Recognizing a mixed aromatic and polar surface on a YdhG-like protein

The site on this bacterial YdhG-like domain-containing protein posed a problem of mixed chemistry. Tyrosines and aliphatic side chains lay near amides, charged groups and exposed backbone, and a 93-residue minibinder had to accommodate them all. Every structure and outcome here was a computed prediction, with nothing measured at the bench.

Target sequence: MSQPINTVEEYMAQLPGDRKEDLARLRELIHQVAPNAKEIIKYKMPYYEQNGPLCAFASQKNYISLYILNTPVLQKNADLLGKLNIGKGCIRFKSIDRLPLDAIKKILKESVDANLAHYNDHC

Starting binder: MEVFITNVENEELKKNAIDLAKKVKEFGKKKGIKAFELSFAEEDGELTVFAEINPKAYSEETIKELREFVKEYAKKYGNMKVEFFETPFDLFQ

Folding the sequences together gives this model.
């Protein structure tokens, strides 16, 4: 029996303890870099928008998935992420303790800046 | 189908990743499955394949067939781990 999840708080509440701690740190990091981002549930996960799609994250069975929705920004900065699994727009890791947080901040900031630049060109 | 082999340094593991990607692409063409992605990582001295497919583009039966193909073919390489994800590709739009 499943419950619908409509808020990020509801999503976080159903997580196991270690995963909840890791994702709370990731959520805070996103807020620090993009305090004006809209935080919603989309695609059944926490999803962030600021002048366009920004990022999302999900708790998976064996991994945390962090989605960088400006995929060129992720690809340009992939060398900063060490040995983590990196797809087109996804970074996968087992624990936030080994995530290179300075690199993630840079990627998120560049994504915010890229969204703003695109928005200004079309306004 | 896109393939990402950025963090595999071992040459034999890299060759295995390329071979698996080729076979999965051939399977996908045969089954009409085009919207999926493979990525690889070398973890704990072993290769892991990460397979992503858009769950809205295909039936559950078709997604199951792809998952089973990747799992079964990966056994050819011994300890290759398989992680399968259903991610809407429009997430990146």
């Amino acid at each position: 029996m499943s419950q619908p999840i409509n808020t990020v708080e509801e999503y976080m509440a159903q997580l196991p303890g270690d995963r909840k701690e890791d994702l709370a740190r990731l959520r805070e990091l996103i807020h620090q870099v993009a305090p004006n981002a809209k935080e919603i549930i989309k695609y059944k996960m926490p999803y962030y928008e600021q002048n366009g799609p920004l990022c999302a994250f999900a708790s998976q069975k064996n991994y945390i998935s962090l989605y960088i929705l400006n995929t060129p920004v992720l690809q340009k900065n992939a060398d900063l992420l060490g040995k983590l699994n990196i797809g087109k727009g996804c970074i996968r890791f087992k624990s936030i303790d080994r995530l290179p947080l300075d690199a993630i901040k840079k990627i998120l900031k560049e994504s915010v800046d890229a969204n703003l630049a695109h928005y200004n060109d079309h306004c | 189908m896109e393939v990402f082999i950025t963090n595999v340094e071992n040459e034999e593991l890299k060759k295995n990743a390329i071979d698996l990607a080729k076979k999965v692409k051939e399977f996908g063409k045969k089954k009409g499955i085009k919207a999926f992605e493979l990525s690889f990582a070398e973890e704990d001295g072993e290769l892991t394949v990460f397979a992503e497919i858009n769950p809205k583009a295909y039936s559950e039966e078709t997604i199951k067939e792809l998952r089973e193909f990747v799992k079964e073919y990966a056994k050819k390489y011994g300890n290759m781990k398989v992680e399968f994800f259903e991610t809407p590709f429009d997430l990146f739009q």

All mutations were in the binder. Each design was built from and compared with the reference, the best design up to that point.

The first design changed K to F at position 56 and L to F at position 91, both in loops. K56 had made no steady contact, while L91 had rested on target Y43, Y47, Y67 and L69. The prediction was that binding went up, and this became the reference. F56 met target Y43, and F91 lay against target Y67, L69, T71, K88 and G89. Binder F89 also settled onto target Y43, M45 and Y47. Broader aromatic coverage probably helped, though neither mutation was tested alone.

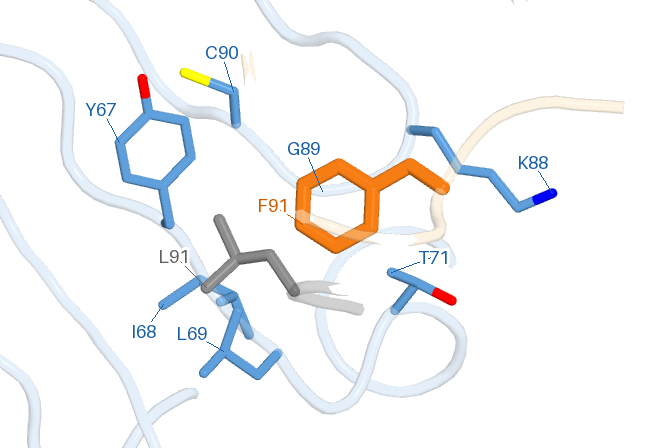
L to F at position 91 near target Y67, L69, T71 and K88, with the old binder laid onto the new pose, the old side chain gray, the new one orange and target residues blue. These views use one predicted model apiece and draw its polar contacts as dashes; some don't hold up in repeat predictions, and the text doesn't count them.

Next came A to L at position 41, in the second strand, where alanine had touched target N85. Predicted binding was stronger, and the mutation was kept. Leucine reached target L84 as well, plausibly burying more nonpolar surface.

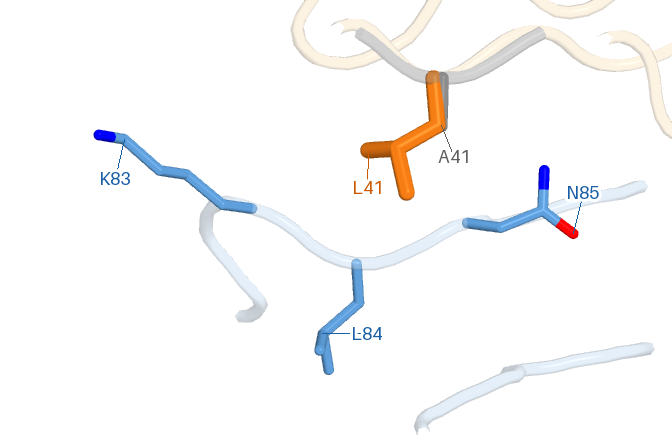
A to L at position 41, near target K83, L84 and N85.

That leucine, lying against target L84 and N85, was then exchanged: L to D at position 41. The mutation lowered predicted affinity, so leucine stayed. Aspartate hydrogen-bonded to target N85 but lost L84, and the bond may not have repaid the cost of drawing a carboxylate out of water.

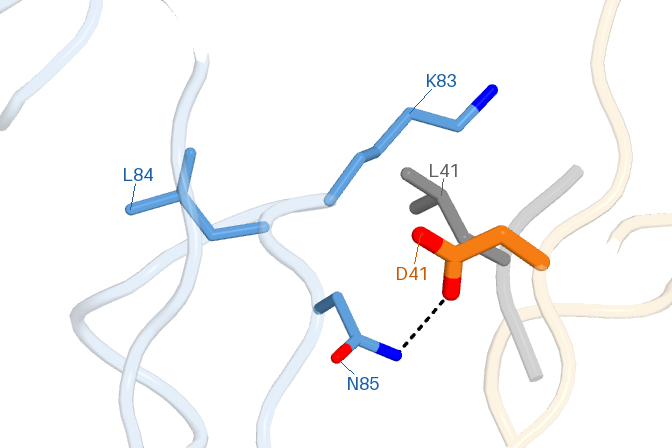
L to D at position 41, near target K83, L84 and N85.

The fourth design combined N to A at position 7, E to Y at position 83 and F to G at position 85. N7 had hydrogen-bonded to the backbone of target L84. In the fourth strand, E83 had bonded to target N62 and touched Y63, while F85 had covered target Q60 and R92. The model suggested a far less potent binder, which was set aside. Y83 added a bond to target K94, but A7 lost contact, G85 only grazed the surface and the pose shifted. Glycine, which removes the ring and tends to weaken strands, was a likely contributor.

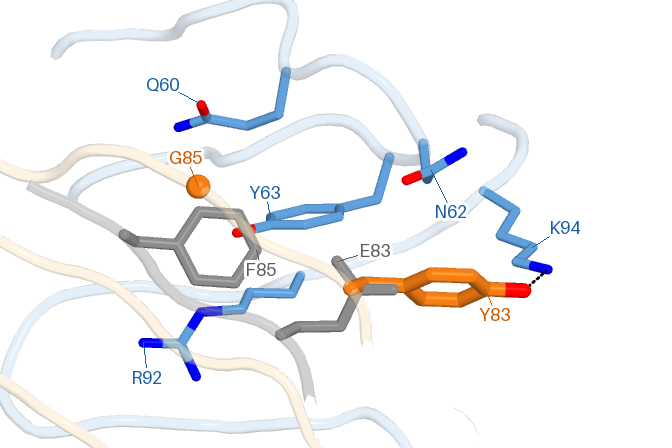
E to Y at position 83 and F to G at position 85, near target Q60, N62, Y63, R92 and K94.

The fifth changed T to R at position 6, L to F at position 20 and N to I at position 79, none of which had steadily touched the target. The target was predicted to be engaged better, and all three were carried forward. R6 reached from its loop to form a salt bridge with target D79 and a hydrogen bond to the backbone of A78, although binder L41 loosened its contacts. Arginine offered the clearest explanation, but F20 and I79, still off the interface, could have acted through the fold.

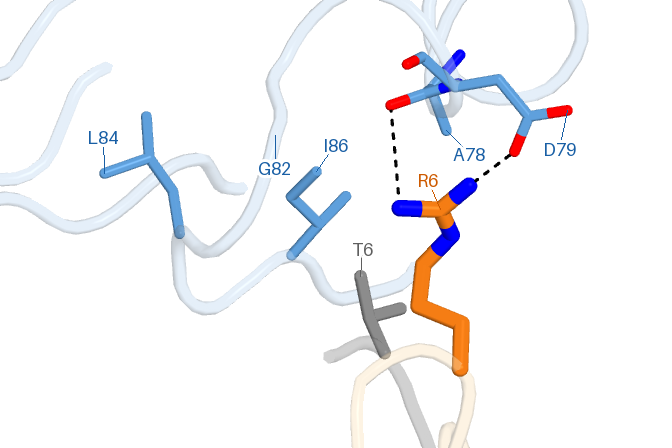
T to R at position 6, near target A78, D79 and G82.

E to K at position 60 reversed a charge in the second helix, away from the target. It conferred essentially no change in computed binding and was not kept. The lysine likewise found no partner.

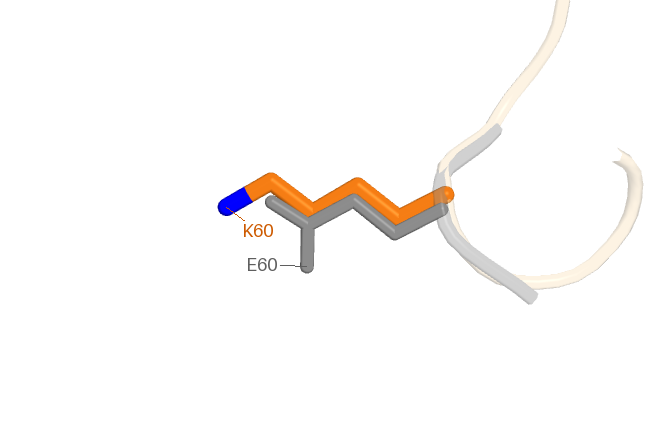
E to K at position 60, with no target residue close enough to draw.

E to K at position 12 did the same in the first helix, where glutamate had made no steady contact. Predicted binding was about flat, and the reference stood. K12 presumably lay too far away for its charge to matter.

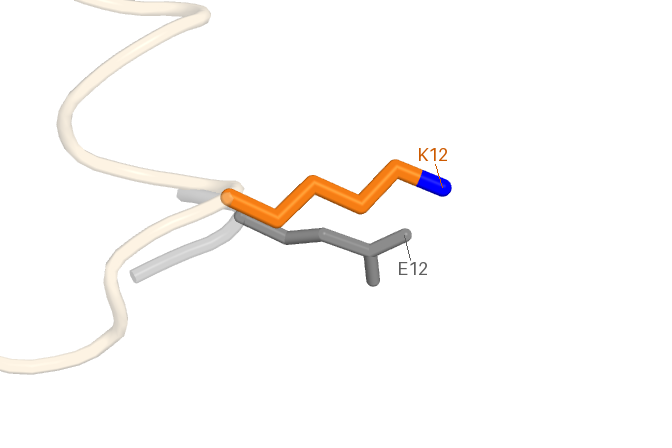
E to K at position 12, with no target residue close enough to draw.

The eighth design altered three strand residues: F to L at position 4, S to N at position 39 and L to I at position 41. F4 had lain on target G87 and K88, S39 had bonded to target N85, and L41 by now only brushed the surface. Modelled binding was weaker, and the design was dropped. N39 added a bond to the backbone of target I86, and I41 touched N85. However, L4 lost target K88 and binder R6 lost its salt bridge and backbone bond, losses that may have outweighed the gains.

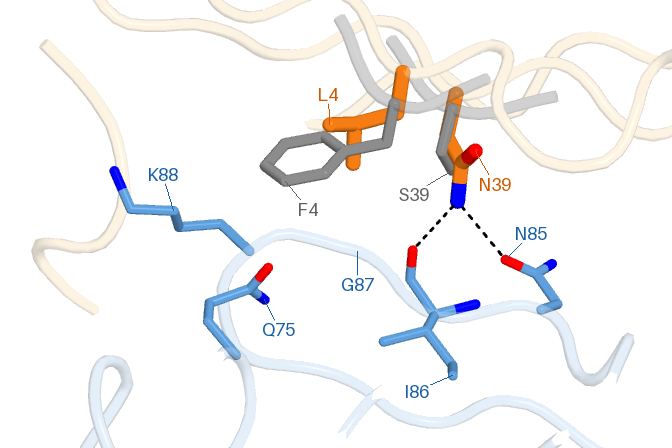
F to L at position 4 and S to N at position 39, near target N85, I86, G87 and K88.

F to Y at position 89 added a hydroxyl to a loop ring that had nestled among target Y43, M45, Y47, Y67 and L69. It reduced predicted affinity and was not adopted. Y89 held no steady contact, and binder F56 and P88 lost contacts too. The hollow apparently lacked either room or a partner for the hydroxyl.

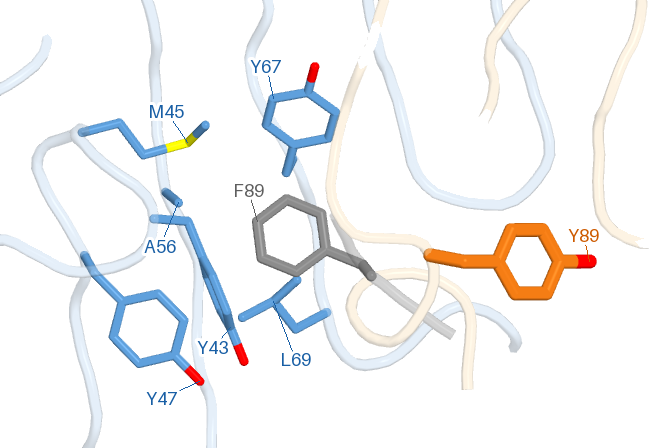
F to Y at position 89, near target Y43, M45, Y47, Y67 and L69.

The tenth design made E to D at position 9, E to Y at position 83 and F to E at position 85. E9 had been free, E83 had met target N62 and Y63, and F85 had covered target Q60 and R92. The binder was expected to be less potent, and the reference was retained. Yet D9 paired with target K83, and E85 paired with target R92 while bonding to Y63, S65 and Y67. Y83 kept its packing but lost the bond to target N62. The new polar contacts perhaps could not offset desolvation and the missing ring at 85.

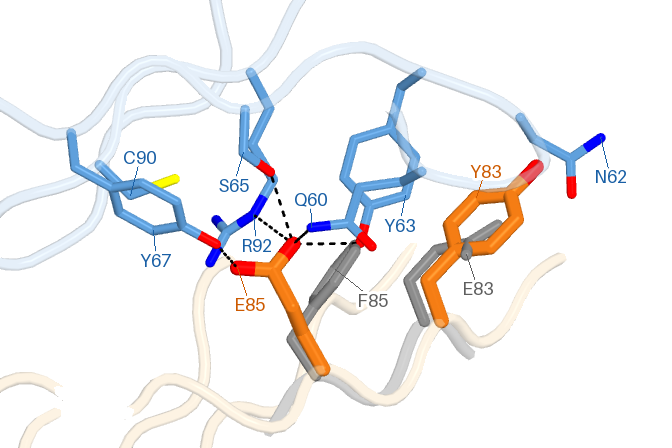
F to E at position 85 and E to Y at position 83, near target N62, Y63, S65, Y67 and R92.

The eleventh made F to P at position 85, F to L at position 89 and F to G at position 91. These rings had covered, respectively, target Q60 and R92, the hollow around target Y47, and the stretch from target Y67 to G89. Modelled engagement was far worse, and none was kept. P85 scarcely reached the target, L89 held only target Y43, G91 held nothing, and the pose moved. The rings had probably anchored the binder together.

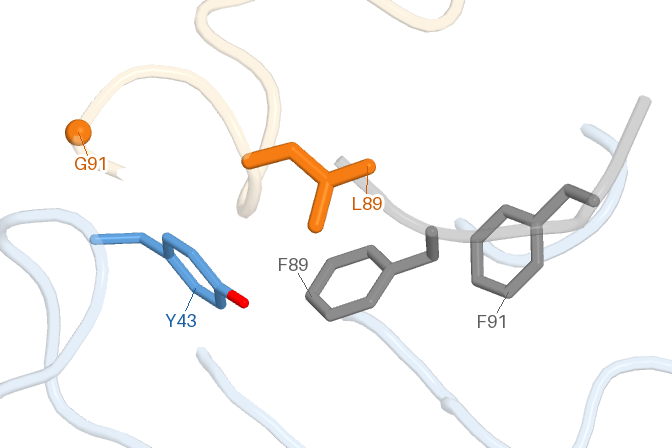
F to G at position 91 and F to L at position 89 near target Y43, with the old binder laid onto the new pose.

The twelfth made E to A at position 52, V to A at position 82 and F to Y at position 85. E52 had formed a salt bridge with target R92, V82 had been off the interface, and F85 had lain on target Q60 and R92. The set conferred improved predicted binding and became the reference. The bridge vanished, Y85 kept the ring's contacts, A82 remained out of contact, and binder F50 packed against target R92. Trimming the glutamate may have let the arginine settle against aromatic rings, though no mutation was isolated.

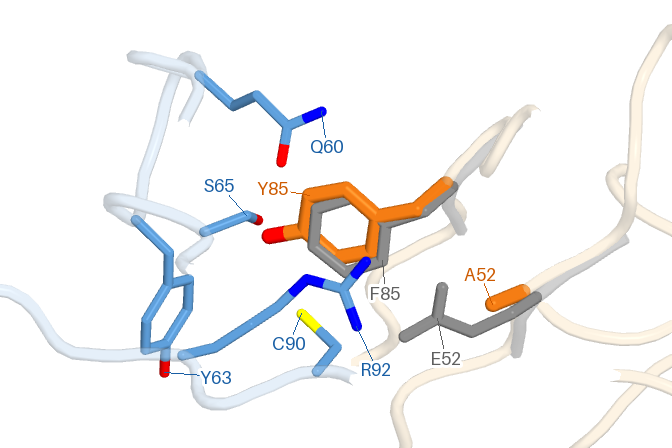
F to Y at position 85 and E to A at position 52, near target Q60, Y63 and R92.

K to A at position 25, E to I at position 46 and P to T at position 55 replaced residues without steady target contacts. The computed call was roughly level binding, and the reference stood. The replacements also stayed clear of the target, and the contact shifts elsewhere seemed to matter little.

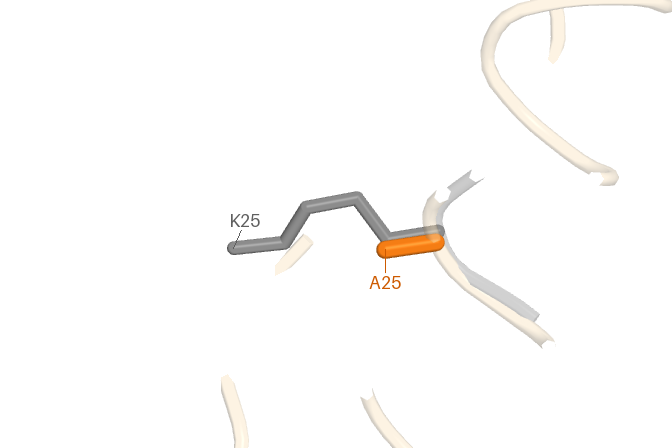
K to A at position 25, with no target residue close enough to draw.

F to V at position 91 replaced the ring spanning target Y67, L69, T71, K88 and G89. Predicted binding was far weaker, so phenylalanine stayed. Valine touched only target Y43 and L69. This lone mutation suggested that hydrophobicity was insufficient without the ring's reach.

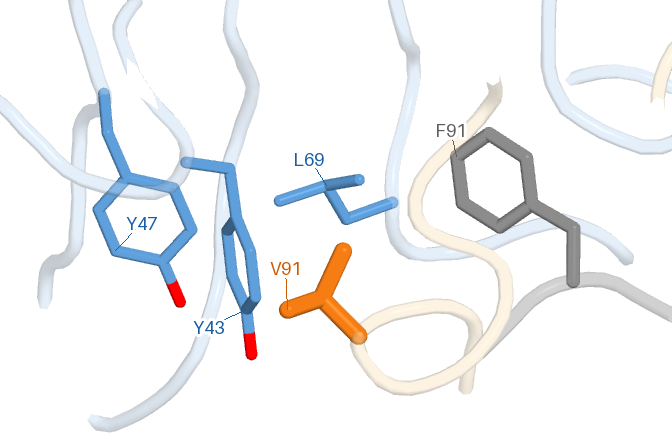
F to V at position 91 near target Y43, Y47 and L69, with the old binder laid onto the new pose.

The fifteenth design made R to H at position 6, S to G at position 39 and F to Q at position 91. R6 had held target A78 and D79, S39 had bonded to target N85, and F91 had spanned target Y67 to G89. Computed affinity fell, and the design was discarded. H6 and G39 hardly met the target, and Q91 retained only target T71. Any of these losses could have contributed, though the contacts did not explain why the drop was milder than with valine alone.

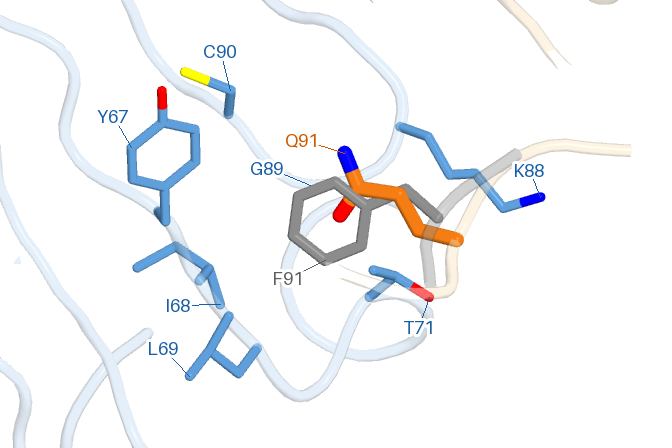
F to Q at position 91, near target Y67, L69, T71, K88 and G89.

The sixteenth made R to M at position 6, E to Q at position 9 and Y to M at position 85. R6 had held target A78 and D79, E9 had grazed target K83, and Y85 had covered target Q60 and R92. The prediction was a far less potent binder, and the reference remained. M6 kept only packing on target A78, Q9 made no steady contact, and M85 touched only target R92. Methionine could supply neither arginine's charge nor tyrosine's flat face, which probably accounted for much of the loss.

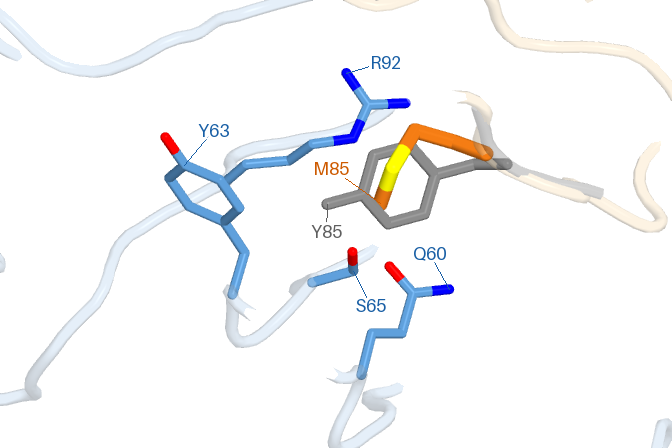
Y to M at position 85, near target Q60, Y63 and R92.

The twelfth design was the best overall, with a confidently modelled interface and far better predicted binding than the start. It carried the new residues R6, F20, L41, A52, F56, I79, A82, Y85 and F91.

Final binder: MEVFIRNVENEELKKNAIDFAKKVKEFGKKKGIKAFELSFLEEDGELTVFAAINPFAYSEETIKELREFVKEYAKKYGIMKAEFYETPFDFFQ

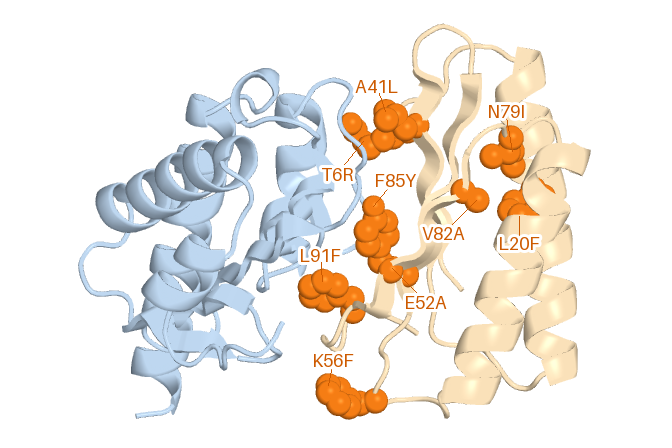
The whole final complex, with the target pale blue, the binder pale orange and side chains that differ from the start as orange spheres.

The predictions favored an aromatic center. The clearest preferences were phenylalanine at binder position 89, among target Y43, M45 and Y47, and at 91, across target Y67, L69 and T71. Combined mutations also pointed to a ring at 85 over target Q60 and R92, phenylalanine at 56 against target Y43, and arginine at 6 facing target D79. Leucine was preferred to alanine or aspartate at 41, although its contacts later faded. Binder F4, S39 and E83, meeting target K88, N85 and N62 respectively, were best left alone on this limited evidence. The predictions disfavored a hydroxyl at 89, a small side chain at 91 and acids at 41 or 85, and they were indifferent to the charge reversals tried on the distant helices.